User: An arginine flanked by glutamates sits on the strands of this target, an ArsR-family transcriptional regulator from Nitratireductor. How does the antibody Fv meet it?

Target: MNEADIFKALADPTRRQMLERLSGGERNATELREGLAMSQPAVSQHIAVLRGAGLIEEEKSGRQMRYRIRADGMAPVVDWLTRYRGFWPERVERLKTLLREMDQ

Starting Fv: VH: EVQLQQSGAELVRPGSSVKISCKGSGYYFLVLAVNWVKQRPGQGLEWIGQISLLFGTTNYNGKFKGKATLTADKSSSTAYMQLSSLTSEDSAVYFCASPLHDEGKLEDFWGQGTSVTVSS VL: DIVLTQSPASLTVSLGQRATISCRASESVDDDDDSSLHWYQQKPGQPPKLLIYRASKLASGIPARFSGSGSRTDFTLTINPVEADDVATYYCQQDTVTSTTFGGGTKLEIK

The two are predicted to dock like this:
Amino acid sequence: MNEADIFKALADPTRRQMLERLSGGERNATELREGLAMSQPAVSQHIAVLRGAGLIEEEKSGRQMRYRIRADGMAPVVDWLTRYRGFWPERVERLKTLLREMDQ
Amino acid sequence: EVQLQQSGAELVRPGSSVKISCKGSGYYFLVLAVNWVKQRPGQGLEWIGQISLLFGTTNYNGKFKGKATLTADKSSSTAYMQLSSLTSEDSAVYFCASPLHDEGKLEDFWGQGTSVTVSS
Amino acid sequence: DIVLTQSPASLTVSLGQRATISCRASESVDDDDDSSLHWYQQKPGQPPKLLIYRASKLASGIPARFSGSGSRTDFTLTINPVEADDVATYYCQQDTVTSTTFGGGTKLEIK
Repeated sequence: MNEADIFKALADPTRRQMLERLSGGERNATELREGLAMSQPAVSQHIAVLRGAGLIEEEKSGRQMRYRIRADGMAPVVDWLTRYRGFWPERVERLKTLLREMDQ
Repeated sequence: EVQLQQSGAELVRPGSSVKISCKGSGYYFLVLAVNWVKQRPGQGLEWIGQISLLFGTTNYNGKFKGKATLTADKSSSTAYMQLSSLTSEDSAVYFCASPLHDEGKLEDFWGQGTSVTVSS
Repeated sequence: DIVLTQSPASLTVSLGQRATISCRASESVDDDDDSSLHWYQQKPGQPPKLLIYRASKLASGIPARFSGSGSRTDFTLTINPVEADDVATYYCQQDTVTSTTFGGGTKLEIK
């Protein structure tokens, strides 16, 4: 997976919110959609983008698909952040701001 | 092998604060939530809350809002929990935990626990 | 919050026999048969150790004599056969999007 595909997937605020939820644990699609003002097809599209970028993986559980973060898939994000650790607090805040602005 | 390393035992006075740490390694620790769990002597387990280091988001058990504050330092891969306004009820062992999927199976990594004793 | 009630509080079993521990949730922890119910083992002086996740899936490195079953509000941990190393306290745990709660624990002893 290349860095460009990963950062394109992260540009969308809904996909970042989905990743935040998954950082708290595995979720099925119902749990992942909860509180999001969007249709099921839209949720499925976002899931497909995250999976295609290698950021999440899926596993069947009962009649549901469960999703979780692929820790290996997040490695380029972590690596990118560590390249700037000389000014970590400021650079991390600027990155957070930039990611939010990319939502626009 | 990746293990969560917690700071050492604390003996503290009522009314004070204490801050304990949980250090991990690897990218899973940064992107997956770190959970904090309380266990009083001879008692069961209570979930305090969780923090995602990468996203900075927290989720608290309402019982611990105002008691516990979860923070993190991404650059050192360390999660922190501060307990404020300590009373004897806060004397406990505190654990941090982080999940990992390894070869398709779930495994939780737990710290060794940090004993906090609040003594007058 | 979802209250988890374990029974019995204490259990004494002979080596080689079956131990059965029950966990009941105050409301369903399922979504279309996807159970958010887990089992932990804790020995004195040690952190908890995950045994079973999502009601019935065996955690990494856990021997097959541990098994879990159940759905919705009623769950069971089975240890068969019981070995000396199984002396511990066992906890069920649920995690939903908003909260995590533990059962009160079941202490297993060998007679």

Expert: Light-chain loops face that arginine, target Arg66, and its charged surroundings, while heavy-chain loops lie against neighboring helices. Numbering is sequential along each chain. All structures and binding changes here are computed by a predictive model, not measured. Each step modifies the parent sequence, the best design so far.

User: Is heavy Tyr27→Asn with light Thr96→Ser predicted to improve on the start?

Expert: Yes, an improvement, and this becomes the parent sequence. Tyr27 in CDR-H1 lies against target Ala71, Asp72, Ala75 and Val78; asparagine holds no steady contact. Ser96 in CDR-L3 grazes target Arg27 and Glu31, and heavy Pro99 and light Arg54 gain packing. These contacts don't reveal which substitution helps.

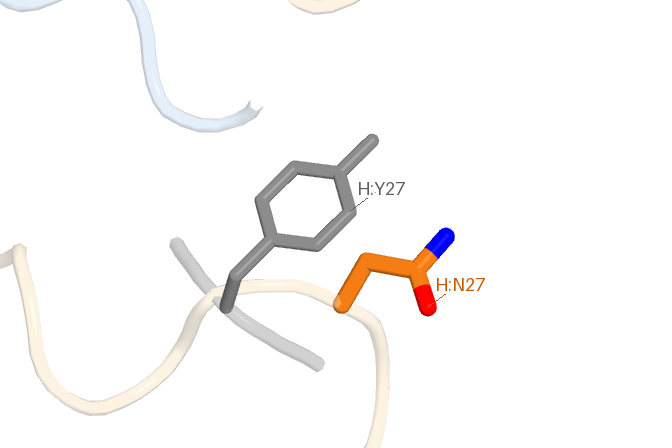
Heavy Tyr27→Asn, old side chain gray and new orange, with no target residue (blue in other close-ups) near enough to draw. These views use one predicted model apiece and draw its polar contacts as dashes; the text follows the consensus of the predictions, so the two can differ.

User: Evaluate heavy Tyr28→Val with light Arg54→Tyr: better, worse or equivalent?

Expert: A far worse binder, as predicted. Arg54 in CDR-L2 forms salt bridges with target Glu26 and Glu59; neutral tyrosine hydrogen-bonds to Glu26 but cannot pair charges. In CDR-H1, Val28 only skims target Ala71, where tyrosine packs. Either loss could matter.

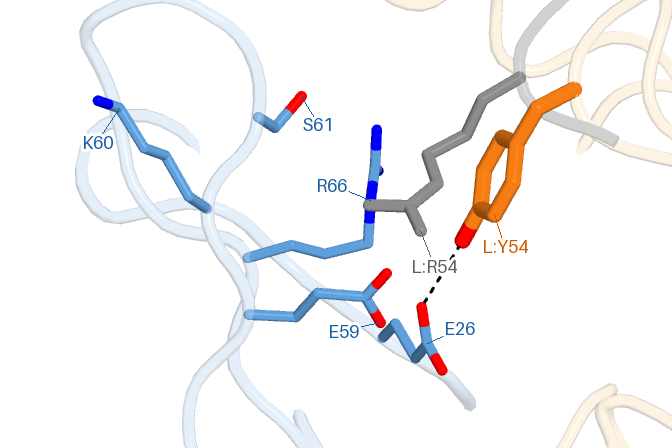
Light Arg54→Tyr beside target Glu26, Glu59 and Arg66.

User: Is binding lost with heavy Phe55→Arg and Asp102→Lys?

Expert: Yes, predicted binding declines sharply, leaving no reliable pose. Phe55 in CDR-H2 rests on target Leu19 and Glu20, while Asp102 in CDR-H3 pairs with target Arg68. Losing the ring and reversing that charge are both plausible causes.

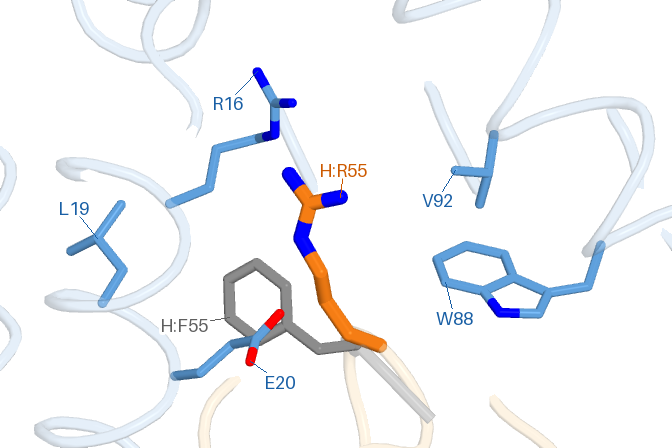
Heavy Phe55→Arg, overlaid on the parent pose, near target Arg16, Leu19 and Glu20.

User: Classify heavy Pro99→Leu with light Arg54→Phe: affinity-enhancing, affinity-reducing or neutral?

Expert: Strongly affinity-reducing in the model, with no trustworthy placement. Pro99 in CDR-H3 fits against target Gly24 and Gly25, where leucine may be too bulky. Phenylalanine offers nothing to the glutamates that Arg54 engages.

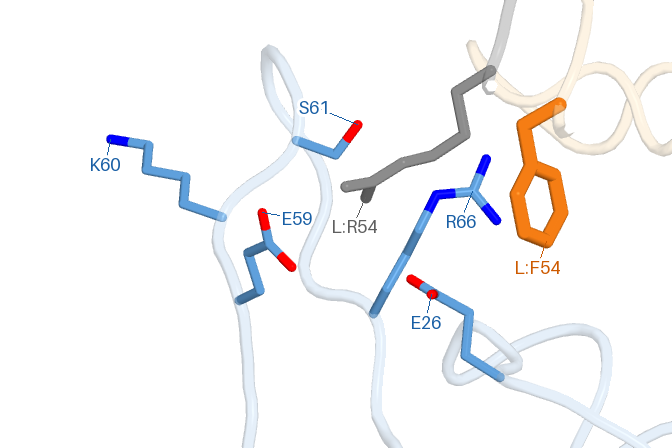
Light Arg54→Phe near target Glu26, Glu59 and Arg66.

User: Does heavy Gly56→Ile with Asp102→Glu improve on the parent sequence?

Expert: No, a large predicted step backward. Glu102 keeps the charge but loses the salt bridge to target Arg68. Position 56 makes no steady contact either way, yet neighboring Phe55 comes off target Leu19, so replacing flexible glycine may disturb CDR-H2.

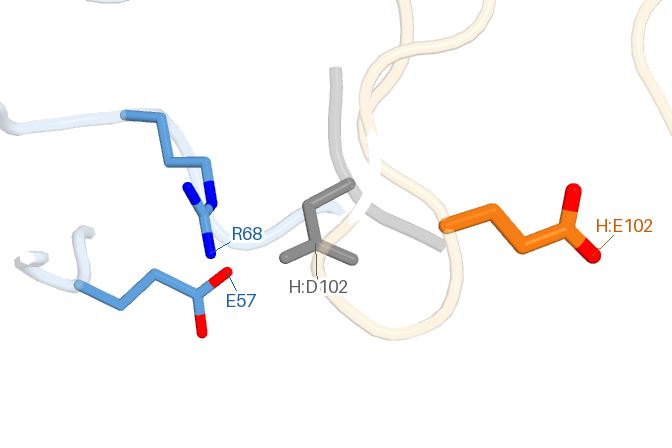
Heavy Asp102→Glu with target Glu57 and Arg68.

User: How do you rate light Arg54→Lys with Asp95→Thr?

Expert: A much worse binder, by prediction. Lysine still pairs with target Glu26 but misses Glu59 and Ser61, which arginine's broader guanidinium group reaches. Thr95 in CDR-L3 forfeits the salt bridge to target Arg27. The pose shifts, and heavy Ala33 loses its backbone hydrogen bond to target Ser23.

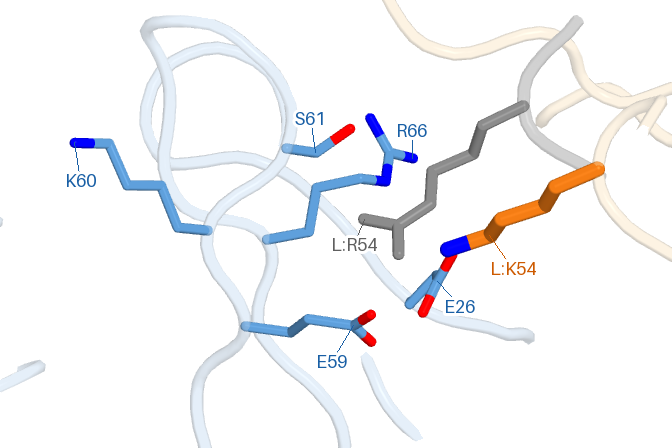
Light Arg54→Lys among target Glu26, Glu59 and Ser61.

User: Does binding drop with heavy Leu54→Val, heavy Phe55→Ile and light Asp33→Tyr?

Expert: Yes, steeply in the prediction, and the pose becomes uncertain. Both CDR-H2 side chains shrink, Leu54 at the edge of target Met74 and Leu81, and Phe55 over Leu19. Tyrosine cannot reproduce the CDR-L1 salt bridge between Asp33 and target Arg63. Their effects can't be separated.

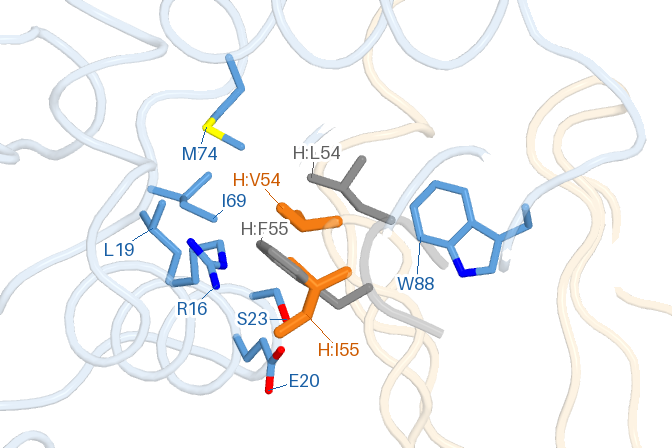
Heavy Phe55→Ile and Leu54→Val, overlaid on the parent pose, near target Leu19, Glu20 and Met74.

User: Which affinity class fits light Asp34→Val with Val97→Arg?

Expert: Predicted to be heavily affinity-reducing, without a dependable pose. Asp34 in CDR-L1 hydrogen-bonds to target Asn28 and Ser61 and pairs with Arg66; valine's side chain can do neither. Val97 in CDR-L3 touches target Arg21 and Arg27, which might repel another arginine.

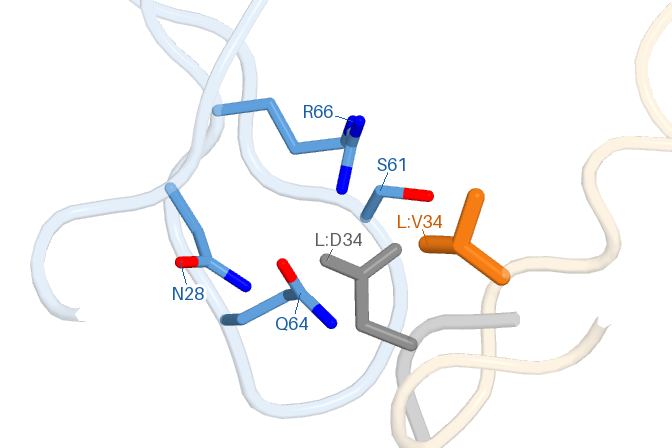
Light Asp34→Val with target Asn28, Ser61 and Arg66.

User: Is heavy Asp102→Ala with light Asp33→Thr and Ser36→Gly an improvement?

Expert: No, the model puts it far behind and cannot place it reliably. The charges pairing with target Arg68 and Arg63 disappear together. Ser36 only brushes target Arg66, though glycine could loosen CDR-L1.

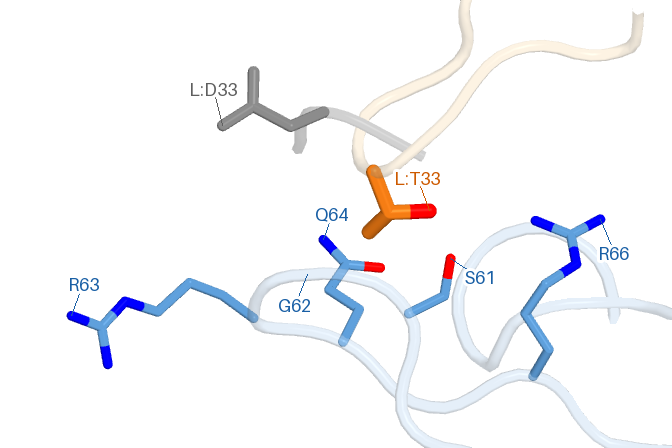
Light Asp33→Thr near target Gly62, Arg63 and Gln64.

User: Evaluate heavy Phe55→Arg with light Asp34→Tyr and Ser35→Arg.

Expert: A far worse predicted binder, with no settled pose. The ring over target Leu19 is gone. Beside target Arg66, a bulky tyrosine replaces the aspartate partner and a positive charge replaces a lightly touching serine, probably a poor match.

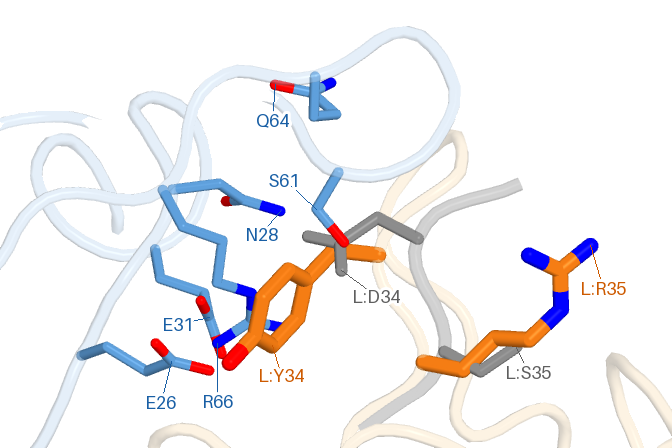
Light Asp34→Tyr and Ser35→Arg, overlaid on the parent pose, near target Asn28, Gln64 and Arg66.

User: Is binding lost with heavy Ala33→Gln, Phe55→Arg and Pro99→Phe?

Expert: Yes, computed binding falls greatly, and no convincing pose emerges. Ala33 in CDR-H1 bonds backbone to backbone with target Ser23, and Pro99 adjoins the following glycines. Larger residues may crowd this close approach, though losing Phe55 confounds that reading.

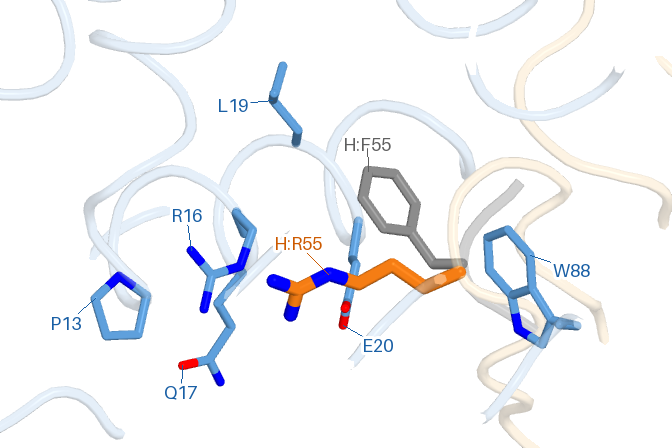
Heavy Phe55→Arg, overlaid on the parent pose, near target Arg16, Leu19 and Glu20.

User: Classify heavy Leu32→Val, heavy Leu54→Gly and light Ser36→Gly.

Expert: Markedly affinity-reducing by prediction, with the pose unresolved. The original residues only graze target Ser23, Met74 and Leu81, and Arg66, respectively, so contacts don't explain this. The new glycines might unsettle the loops.

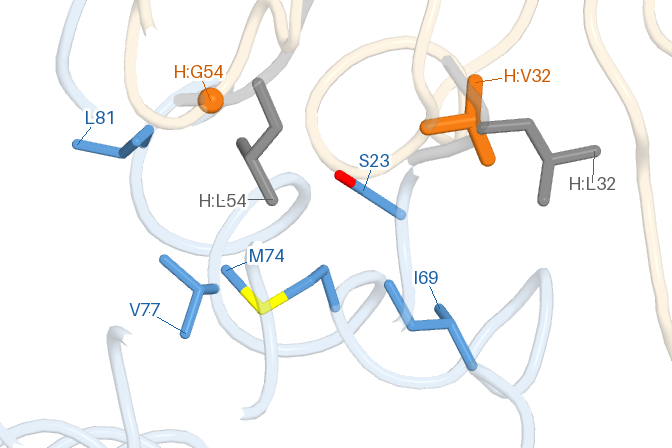
Heavy Leu54→Gly and Leu32→Val near target Ser23, Ile69 and Met74.

User: Would heavy Phe55→Arg with light Asp34→Ser improve on the parent sequence?

Expert: No, a large computed setback, lacking a credible pose. Serine can hydrogen-bond but has no charge for target Arg66, and arginine may cover target Leu19 poorly. Neither substitution appears alone, so the cost can't be apportioned.

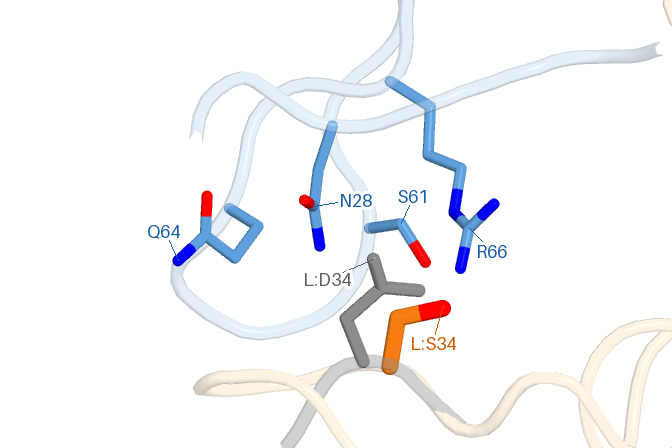
Light Asp34→Ser, overlaid on the parent pose, with target Asn28, Ser61 and Arg66.

User: Better, worse or equivalent: heavy Asn27→Tyr, heavy Leu30→Ile and light Asp33→Gln?

Expert: A better predicted binder, and the new parent sequence. The restored tyrosine covers target Ala71, Ala75, Val78 and Asp79, hydrogen-bonding to Asp79 rather than Asp72 as at the start. Ile30 packs against Val78, which leucine only skims, although heavy Tyr28 loses its packing. Gln33 gives up the salt bridge to target Arg63, so that pairing seems dispensable. Fuller coverage of the helix plausibly helps, but no substitution is isolated.

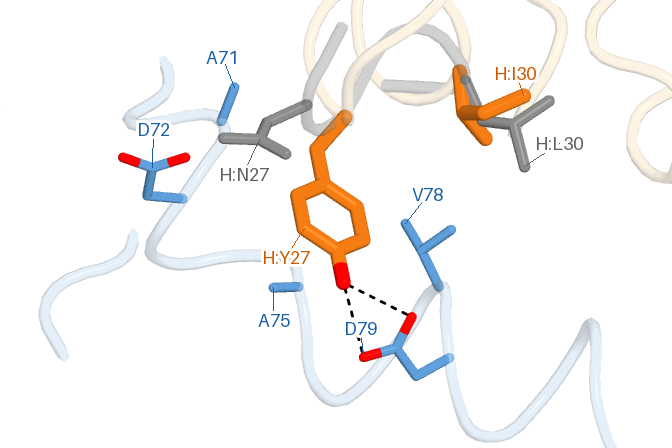
Heavy Asn27→Tyr and Leu30→Ile, with the old binder overlaid on the new pose, beside target Ala75, Val78 and Asp79.

User: Does binding decline with heavy Leu32→Arg, light Asp34→Glu and light Asp95→Glu?

Expert: Yes, predicted binding declines. Arg32 in CDR-H1 loses leucine's packing on target Ile69. Both glutamates keep their salt bridges, but the longer Glu34 drops target Asn28 and Gln64, suggesting that fit matters alongside charge.

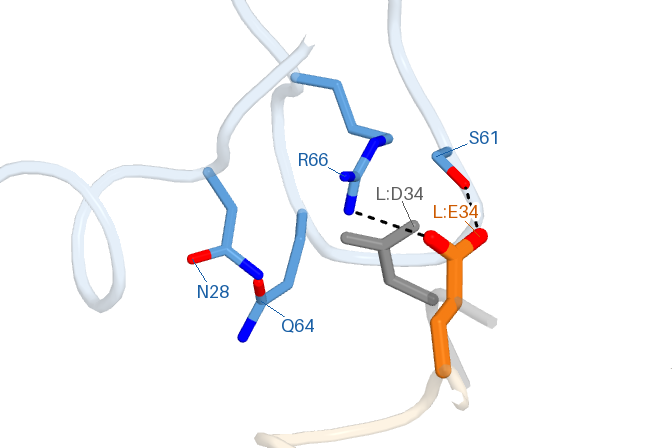
Light Asp34→Glu with target Asn28, Gln64 and Arg66.

User: Classify heavy Tyr27→Arg with light Asp95→Lys and Ser96→Thr.

Expert: Affinity-reducing in the model. Arg27 on the heavy chain trades tyrosine's packing for a salt bridge with target Asp79. Lys95 loses the pairing with target Arg27, and Thr96 no longer brushes it. The new bridge apparently doesn't offset these losses.

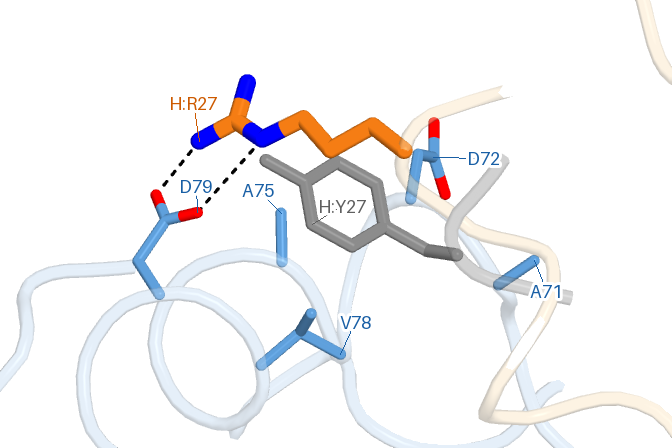
Heavy Tyr27→Arg beside target Ala75, Val78 and Asp79.

User: Which design comes out best, and what does this target want?

Expert: The best carries heavy Leu30→Ile, light Asp33→Gln and light Thr96→Ser, with heavy Tyr27 restored. It is predicted to bind far better than the start, with a confidently modelled interface.

Final Fv: VH: EVQLQQSGAELVRPGSSVKISCKGSGYYFIVLAVNWVKQRPGQGLEWIGQISLLFGTTNYNGKFKGKATLTADKSSSTAYMQLSSLTSEDSAVYFCASPLHDEGKLEDFWGQGTSVTVSS VL: DIVLTQSPASLTVSLGQRATISCRASESVDDDQDSSLHWYQQKPGQPPKLLIYRASKLASGIPARFSGSGSRTDFTLTINPVEADDVATYYCQQDSVTSTTFGGGTKLEIK

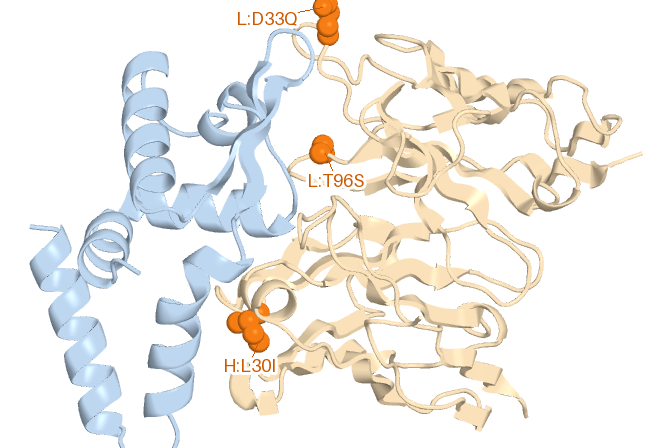
The final complex, target pale blue and binder pale orange, with side chains that differ from the start as orange spheres.

Because substitutions come in groups, individual preferences are inferences. On the charged face, the predictions favor light Arg54 spanning target Glu26 and Glu59, the short acidic light Asp34 between target Asn28, Ser61 and Arg66, and light Asp95 opposite target Arg27. Light position 33 can do without its charge.

Along the helices, they favor an aromatic heavy Phe55 over target Leu19 and hydrophobic heavy Ile30, Val31 and Leu32 across target Val78, Met74 and Ile69. Heavy Tyr27 adds packing, though a design without it also advances. Compact heavy Ala33 and Pro99 suit the turn after target Ser23.

They disfavor bulk at that turn, positive charges facing the target's arginines, arginine in place of packing residues, new glycines in the loops, and assuming that a side chain of the same charge will fit equally well.